# Reading the interface between a nanobody and a DUF3168 protein

The starting design is a nanobody (VHH) that lies across an alanine-rich helix of its target, a DUF3168 domain-containing protein from Kribbella. All structures and outcomes described here are computed predictions, not measurements.

Target sequence: MALSATRTAIAAALSAVDGVTGYVARPTVWGSGDAVVFLDRLEKVEGVITQATWRIVLLLSGDEGVAIDQLDTLFDPIIEATRSEIFIDSASPELIPSEGGPMTAIVFLARSE

Starting nanobody: EVQLVESGGGLVQAGGSLRLSCAASGRTDSIYAMGWFRQAPGKERTFVARIRWSDGSTYYADSVKGRFTISRDNAKNTVYLQMNSLKPEDTAIYYCAAVLRISPYMFQAYWGQGTQVTVSS

The predicted pose of the binder on its target:
Amino acid sequence: MALSATRTAIAAALSAVDGVTGYVARPTVWGSGDAVVFLDRLEKVEGVITQATWRIVLLLSGDEGVAIDQLDTLFDPIIEATRSEIFIDSASPELIPSEGGPMTAIVFLARSE
Amino acid sequence: EVQLVESGGGLVQAGGSLRLSCAASGRTDSIYAMGWFRQAPGKERTFVARIRWSDGSTYYADSVKGRFTISRDNAKNTVYLQMNSLKPEDTAIYYCAAVLRISPYMFQAYWGQGTQVTVSS
């Protein structure tokens, strides 16, 4: 299991999506289009198989209408760009705290082997 | 911080072959991976293939598996896309991309200008 290498590969893959910049750690300024890869958990599956679950937090514009338009554009490219590394299980809109107030994000939950 | 120059595009009949090249210059010591995307008229740019710089591992879109091969020249910061058994649906502008690790935490993509591939039936 190479968690650090997998996180790096996910972040690099995200950066190949137009409008998305991938990070392995939260940047000092987290702006629209920035996607940060977090390890969500490790678990054993069916006894001996270890599975990592990842949270990818993609920050979008603060306007919900523009954010939905961005998601319409970005969802399939993100799935395709990252499929060599992970299987994305879900994408959910969330508000996350920031210095300028809550910002809209899409949180992808994903698994790697 | 990196410049990418594609070559090798052109017109070819279905069933034929082409080899694309992409040479990287500039801040090439930070390259994490290089690859190819393509864009057909009126459509979004889509992934084709990539090669990771550290270990040479490759990945392909399902639509090109078994027909296209990505490779690199270890000394020249150059990637190649060998395209065999070409089909009219492979017609597109092909873009070279490089993903660089520009800081300990951040990855940035850089793009070439594109090279046209046209497959006639």

Residues are numbered sequentially along each chain, not by an antibody scheme. The binder's Y32, F37, V99 and F107 cover the target helix from T8 to A16. On one side, binder CDR3 residues 105 to 107 follow the target's strand and loop from T21 to A25, forming backbone hydrogen bonds. On the other, the binder's F47, R50, R52 and Y59 meet a polar patch between target E80 and E85.

Each candidate is built from and compared with the reference, the best design so far. Substitutions always refer to the binder.

## The helix face and its flanks

The first candidate is Y32K+Y59F. In CDR1, Y32 rests on target T8, A9 and A12, while Y59 in CDR2 lies against target R83 and S84. Predicted binding with this pair worsens sharply, and no reliable bound arrangement emerges. Lysine may suit the small, mostly nonpolar helix residues poorly, but the loss of the Y59 hydroxyl could also be responsible.

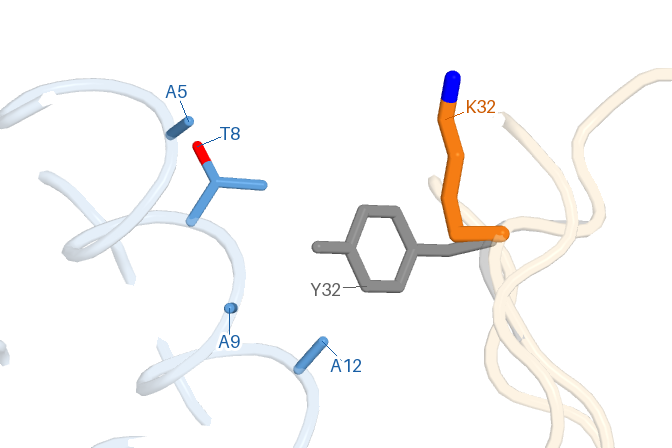
Y32K overlaid on the reference pose near target A5, T8, A9 and A12, with the old side chain gray, the new one orange and target residues blue. Throughout, dashed lines are the polar contacts of just the one model drawn; the text goes by what most predictions agree on, which may be fewer bonds.

Y59V+Y105L replaces two tyrosines, one beside target R83 and S84, the other covering target V24 and A25 and bonding to the V24 backbone. The variant is predicted to bind much less strongly. Its placement is uncertain, and this pair alone cannot show which ring is missed.

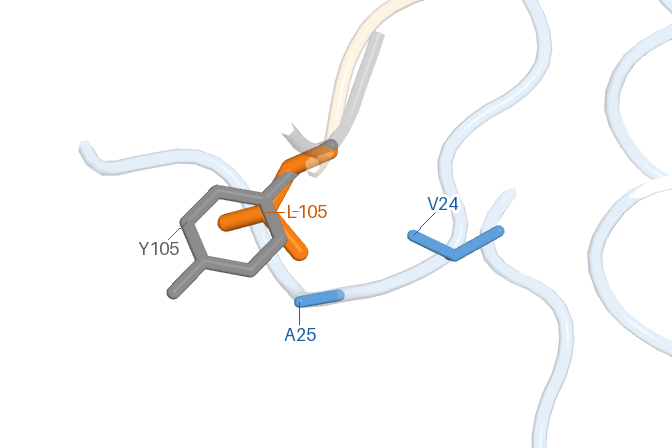
Y105L overlaid on the reference pose beside target V24 and A25.

V99A shortens a CDR3 side chain that touches target A12 and A16. In the model, it greatly impairs binding, leaving no dependable complex. Alanines offer little bulk, so the binder probably has to supply the volume that closes this gap.

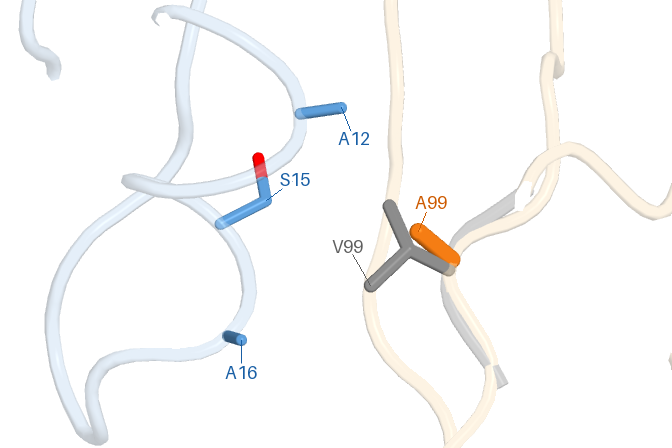
V99A overlaid on the reference pose near target A12, S15 and A16.

Y59V on its own removes the ring lying against target R83 and S84. If it is applied, binding is expected to fall steeply. The model finds no convincing position for the nanobody, perhaps because valine cannot reach along the arginine as tyrosine does.

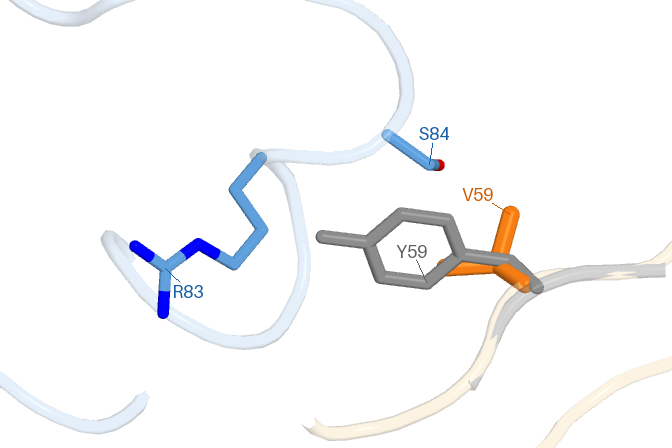
Y59V overlaid on the reference pose beside target R83 and S84.

R101S changes a CDR3 residue that only grazes target T8 and V24. Computed binding worsens greatly, with no settled pose. Such light contact does not explain the loss, though the arginine might support the loop's shape.

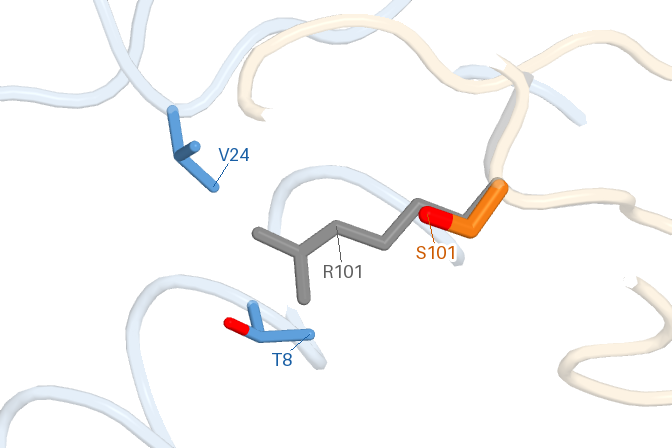
R101S overlaid on the reference pose near target T8 and V24.

R52P replaces a CDR2 arginine that forms a salt bridge with target E85. The variant is predicted to bind far less strongly and cannot be placed with confidence. Proline removes the charge but also restricts the backbone, so distortion of CDR2 may matter as much as the bridge.

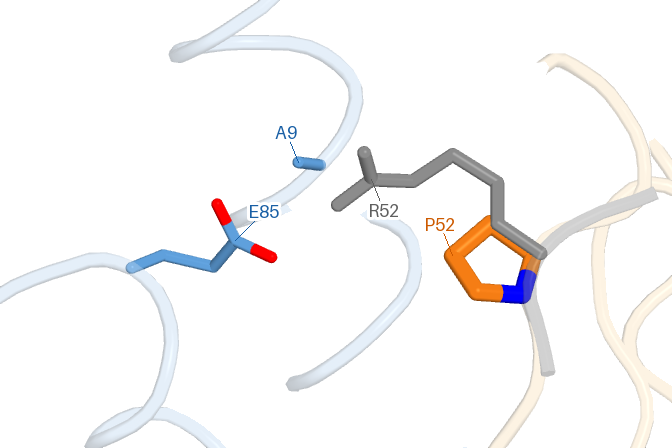
R52P overlaid on the reference pose near target A9 and E85.

F107Y adds a hydroxyl to a CDR3 ring seated on target T8, A11 and A12. The backbone at this position also hydrogen-bonds to target S15 and G22. The modeled effect is a severe loss of binding, with no trustworthy pose. The site may lack either room or a polar partner for the hydroxyl.

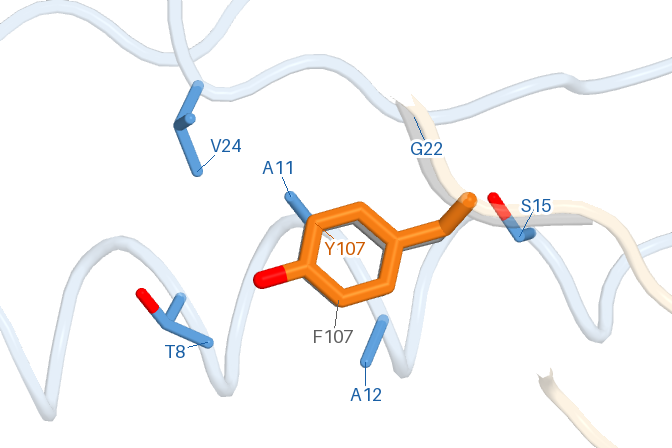
F107Y overlaid on the reference pose among target T8, A11, A12, S15, G22 and V24.

Y59T puts a small polar residue in place of the ring against target R83 and S84. With it, predicted binding goes down. T59 still touches S84 but no longer R83. Elsewhere, binder Y32 loses target A9, F47 loses target E80, and R50 loses its salt bridge to target E85. The tyrosine seems to help seat the wider interface.

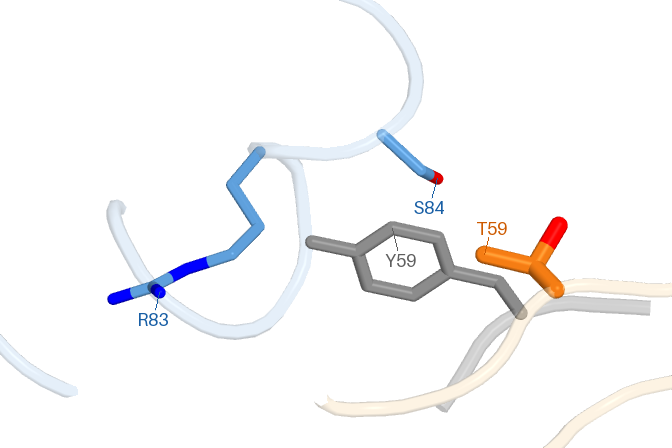
Y59T beside target R83 and S84.

## CDR3 along the strand and CDR1 over the helix

Y105L now appears alone, replacing the ring over target V24 and A25. Predicted binding worsens markedly, and the pose becomes unreliable. Leucine could in principle make the same backbone hydrogen bond, so its side-chain shape is the likelier problem.

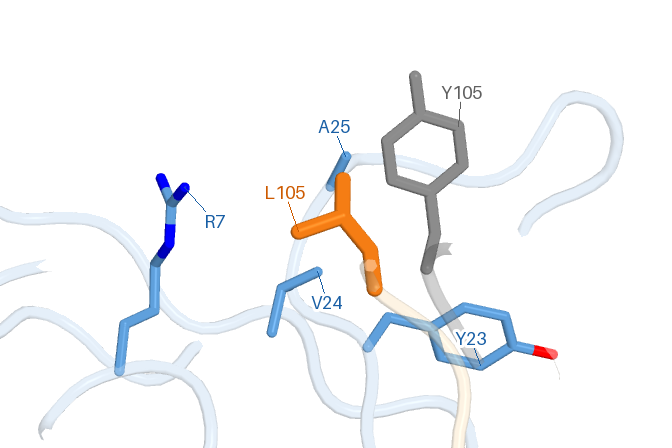
Y105L overlaid on the reference pose near target R7, Y23, V24 and A25.

Y105F keeps the ring over target V24 and A25 and removes only its hydroxyl. This variant is expected to bind much less strongly, with no well-defined complex. The starting contacts show no bond from that hydroxyl and do not account for the result.

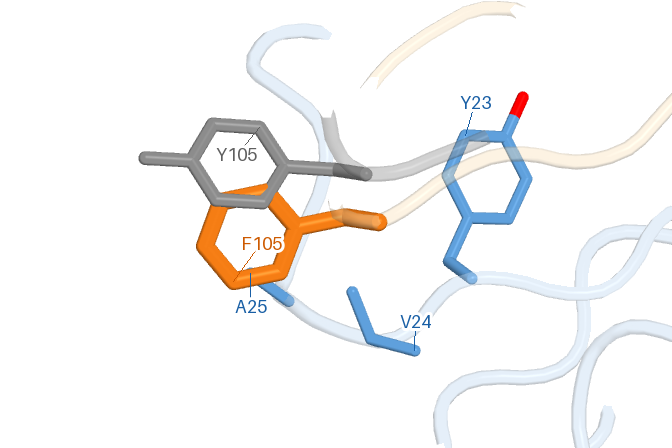
Y105F overlaid on the reference pose beside target Y23, V24 and A25.

Y105M+F107S exchanges both the ring on target V24 and A25 and the ring on target T8, A11 and A12. In the model, the pair badly impairs binding and yields no credible pose. Serine would leave much of the helix contact unfilled, although the methionine may contribute too.

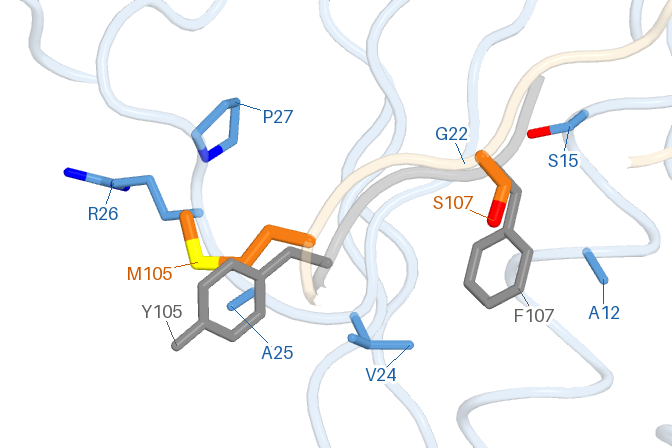
Y105M+F107S overlaid on the reference pose near target A12, S15, G22 and V24 to P27.

A33F enlarges a CDR1 residue that has no consistent contact with the target. If it is applied, predicted binding goes up, and this candidate becomes the reference. F33 lies across target A12, A13 and A16, probably covering nonpolar surface that alanine could not reach. Binder R50 gains a hydrogen bond to the target A81 backbone, while R52 gives up its bridge to target E85, which suggests that this bridge is dispensable here.

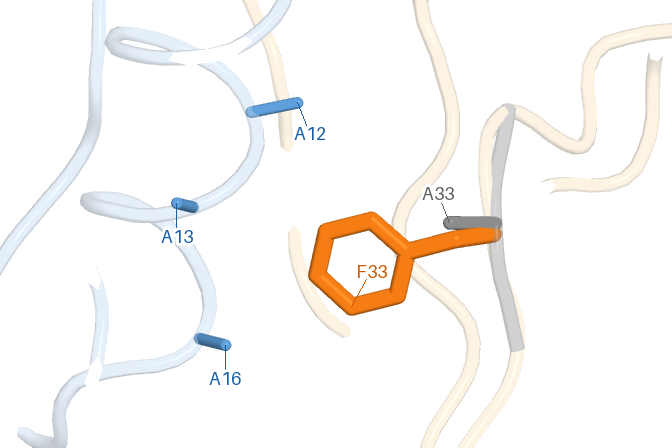
A33F against target A12, A13 and A16.

M106F replaces a flexible CDR3 side chain lying on target T21 and Y23. Computed binding worsens considerably. F106 touches the same residues and the bridge from binder R52 to target E85 returns, but binder Y105 loses its packing against target V24. The rigid ring may push the neighboring loop out of position.

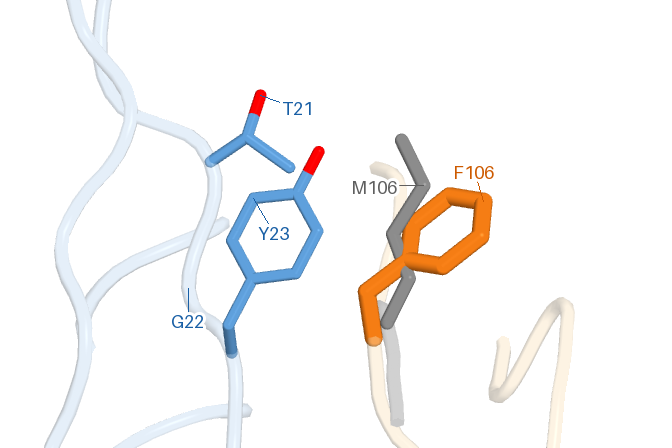
M106F beside target T21, G22 and Y23.

Y105V puts a compact side chain in place of the ring on target V24 and A25. The variant is predicted to bind more strongly and becomes the reference, carrying A33F with it. V105 retains those contacts and the backbone bond to V24, and adds target Y23. Valine branches close to the backbone and favors an extended conformation, which may suit this strand edge better than leucine or phenylalanine does. Those were tried without F33, however, so the comparison is imperfect.

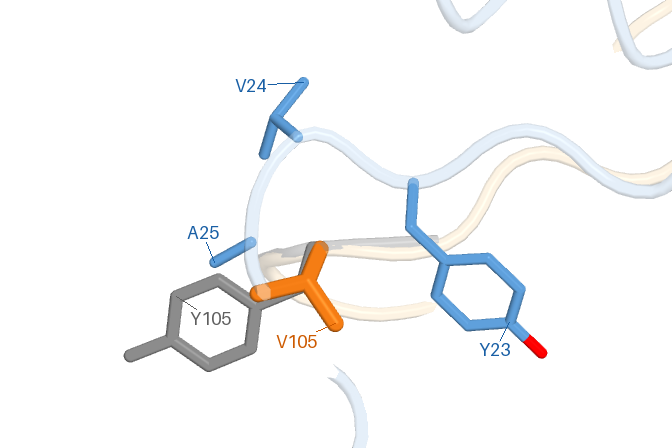
Y105V beside target Y23, V24 and A25.

V105S+F107W shrinks the residue on target Y23, V24 and A25 and enlarges the ring on target T8, A11 and A12. The modeled result is much weaker binding, with no secure placement. Tryptophan may crowd the helix, or serine may give up useful packing, and the two effects cannot be separated.

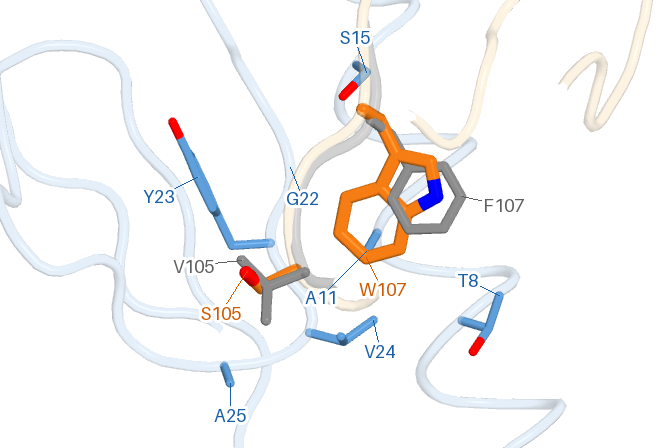
V105S+F107W overlaid on the reference pose near target T8, A11, S15 and G22 to A25.

F107I keeps a nonpolar residue on target T8, A11 and A12 but removes the ring. With it, binding is expected to drop substantially. I107 preserves those contacts and the hydrogen bonds to target S15 and G22, yet binder Y59 loses target R83 and V105 loses its packing on target V24. Together with F107Y, this suggests that the site is particular about phenylalanine's size and shape.

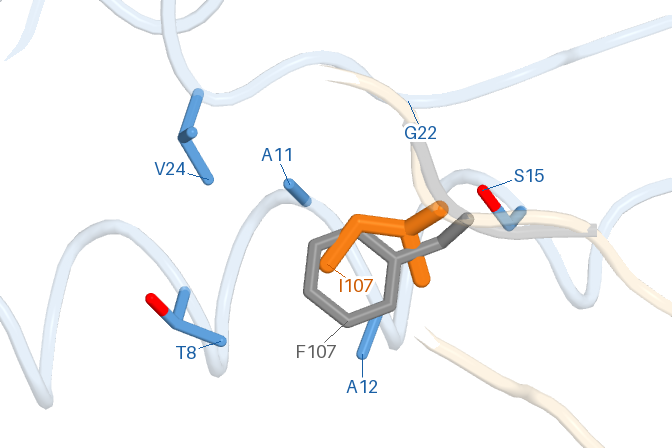
F107I among target T8, A11, A12, S15, G22 and V24.

## The edges of the interface

P104D+M106K introduces two charges into CDR3, where P104 only brushes target V24 and M106 lies on target T21 and Y23. Predicted binding with the pair improves, and it joins A33F and Y105V in the reference. D104 remains marginal, K106 keeps the methionine's contacts, and binder Y59 gains a hydrogen bond to target R83. Lysine's flexible stem can plausibly pack like methionine with its charge in solvent, while removing proline may relax the loop. Neither substitution can be credited alone.

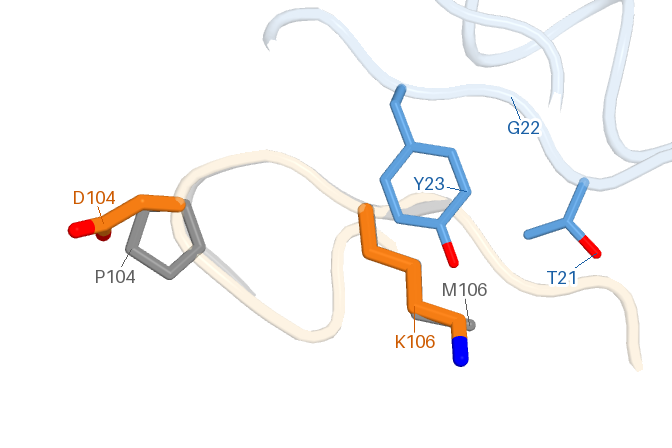
P104D+M106K near target T21, G22 and Y23.

R50I replaces a CDR2 arginine that hydrogen-bonds to target S84 and the A81 backbone. The variant is predicted to bind less strongly. I50 makes no lasting contact, and binder Y59 loses its hydrogen bond to target R83, although R52 regains its bridge to target E85. This site appears to need a long hydrogen-bond donor.

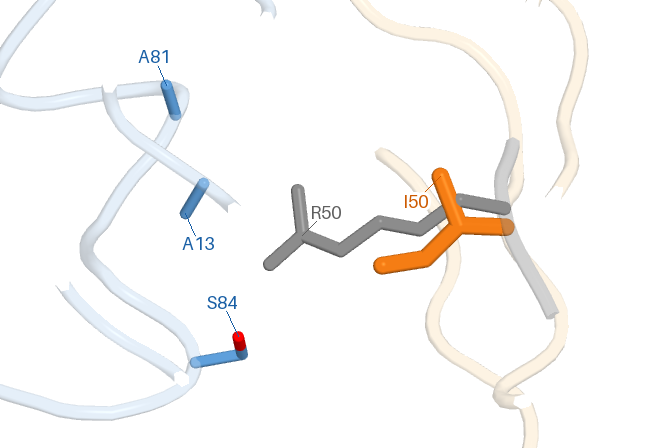
R50I near target A13, A81 and S84.

V105N+K106R alters the valine on target Y23, V24 and A25 and the lysine on target T21 and Y23. In the model, the pair strongly impairs binding. N105 keeps V24, A25 and the backbone bond but loses Y23, while R106 touches the same residues as lysine. Poorer nonpolar packing at 105 is a plausible cause, though arginine's bulkier tip may share the blame.

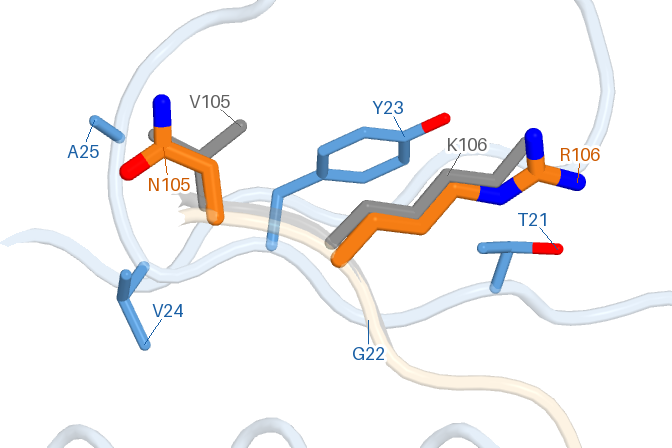
V105N+K106R along target T21 to A25.

## What the target asks of a binder

The best design overall carries A33F+P104D+Y105V+M106K. It is predicted to bind far better than the starting nanobody, and its modeled interface is confident. In that model, F33 rests on target A12 and A13, and binder framework residue R45 forms a salt bridge with target D18.

Final nanobody: EVQLVESGGGLVQAGGSLRLSCAASGRTDSIYFMGWFRQAPGKERTFVARIRWSDGSTYYADSVKGRFTISRDNAKNTVYLQMNSLKPEDTAIYYCAAVLRISDVKFQAYWGQGTQVTVSS

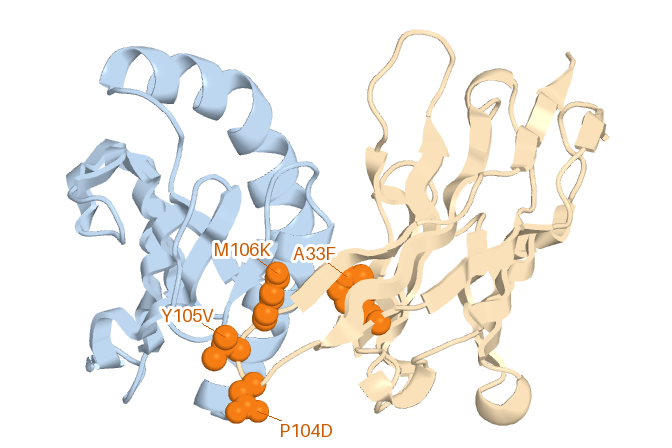
The whole final complex, with the target pale blue, the binder pale orange and side chains that differ from the start shown as orange spheres.

The predictions favor close nonpolar coverage of the target's alanine-rich helix. Phenylalanine at binder position 33 extends that coverage, alongside the retained Y32 and F37. Position 99 needs more bulk than alanine, and at 107 neither tyrosine nor isoleucine can stand in for phenylalanine.

Along the target strand, the predictions favor preserving the backbone hydrogen bonds from binder positions 105 and 107, with compact valine at 105 and a slender, flexible side chain at 106. Lysine works there in company with D104. Leucine or phenylalanine at 105 and a phenylalanine ring at 106 are best avoided.

At the target's polar patch, the models prefer binder R50 for hydrogen bonding and Y59 for its reach to target R83. They disfavor short side chains at 59, proline at 52 and serine at 101. The salt bridge from R52 to target E85 seems less important than the overall fit, since it disappears in an improved candidate and returns in poorer ones.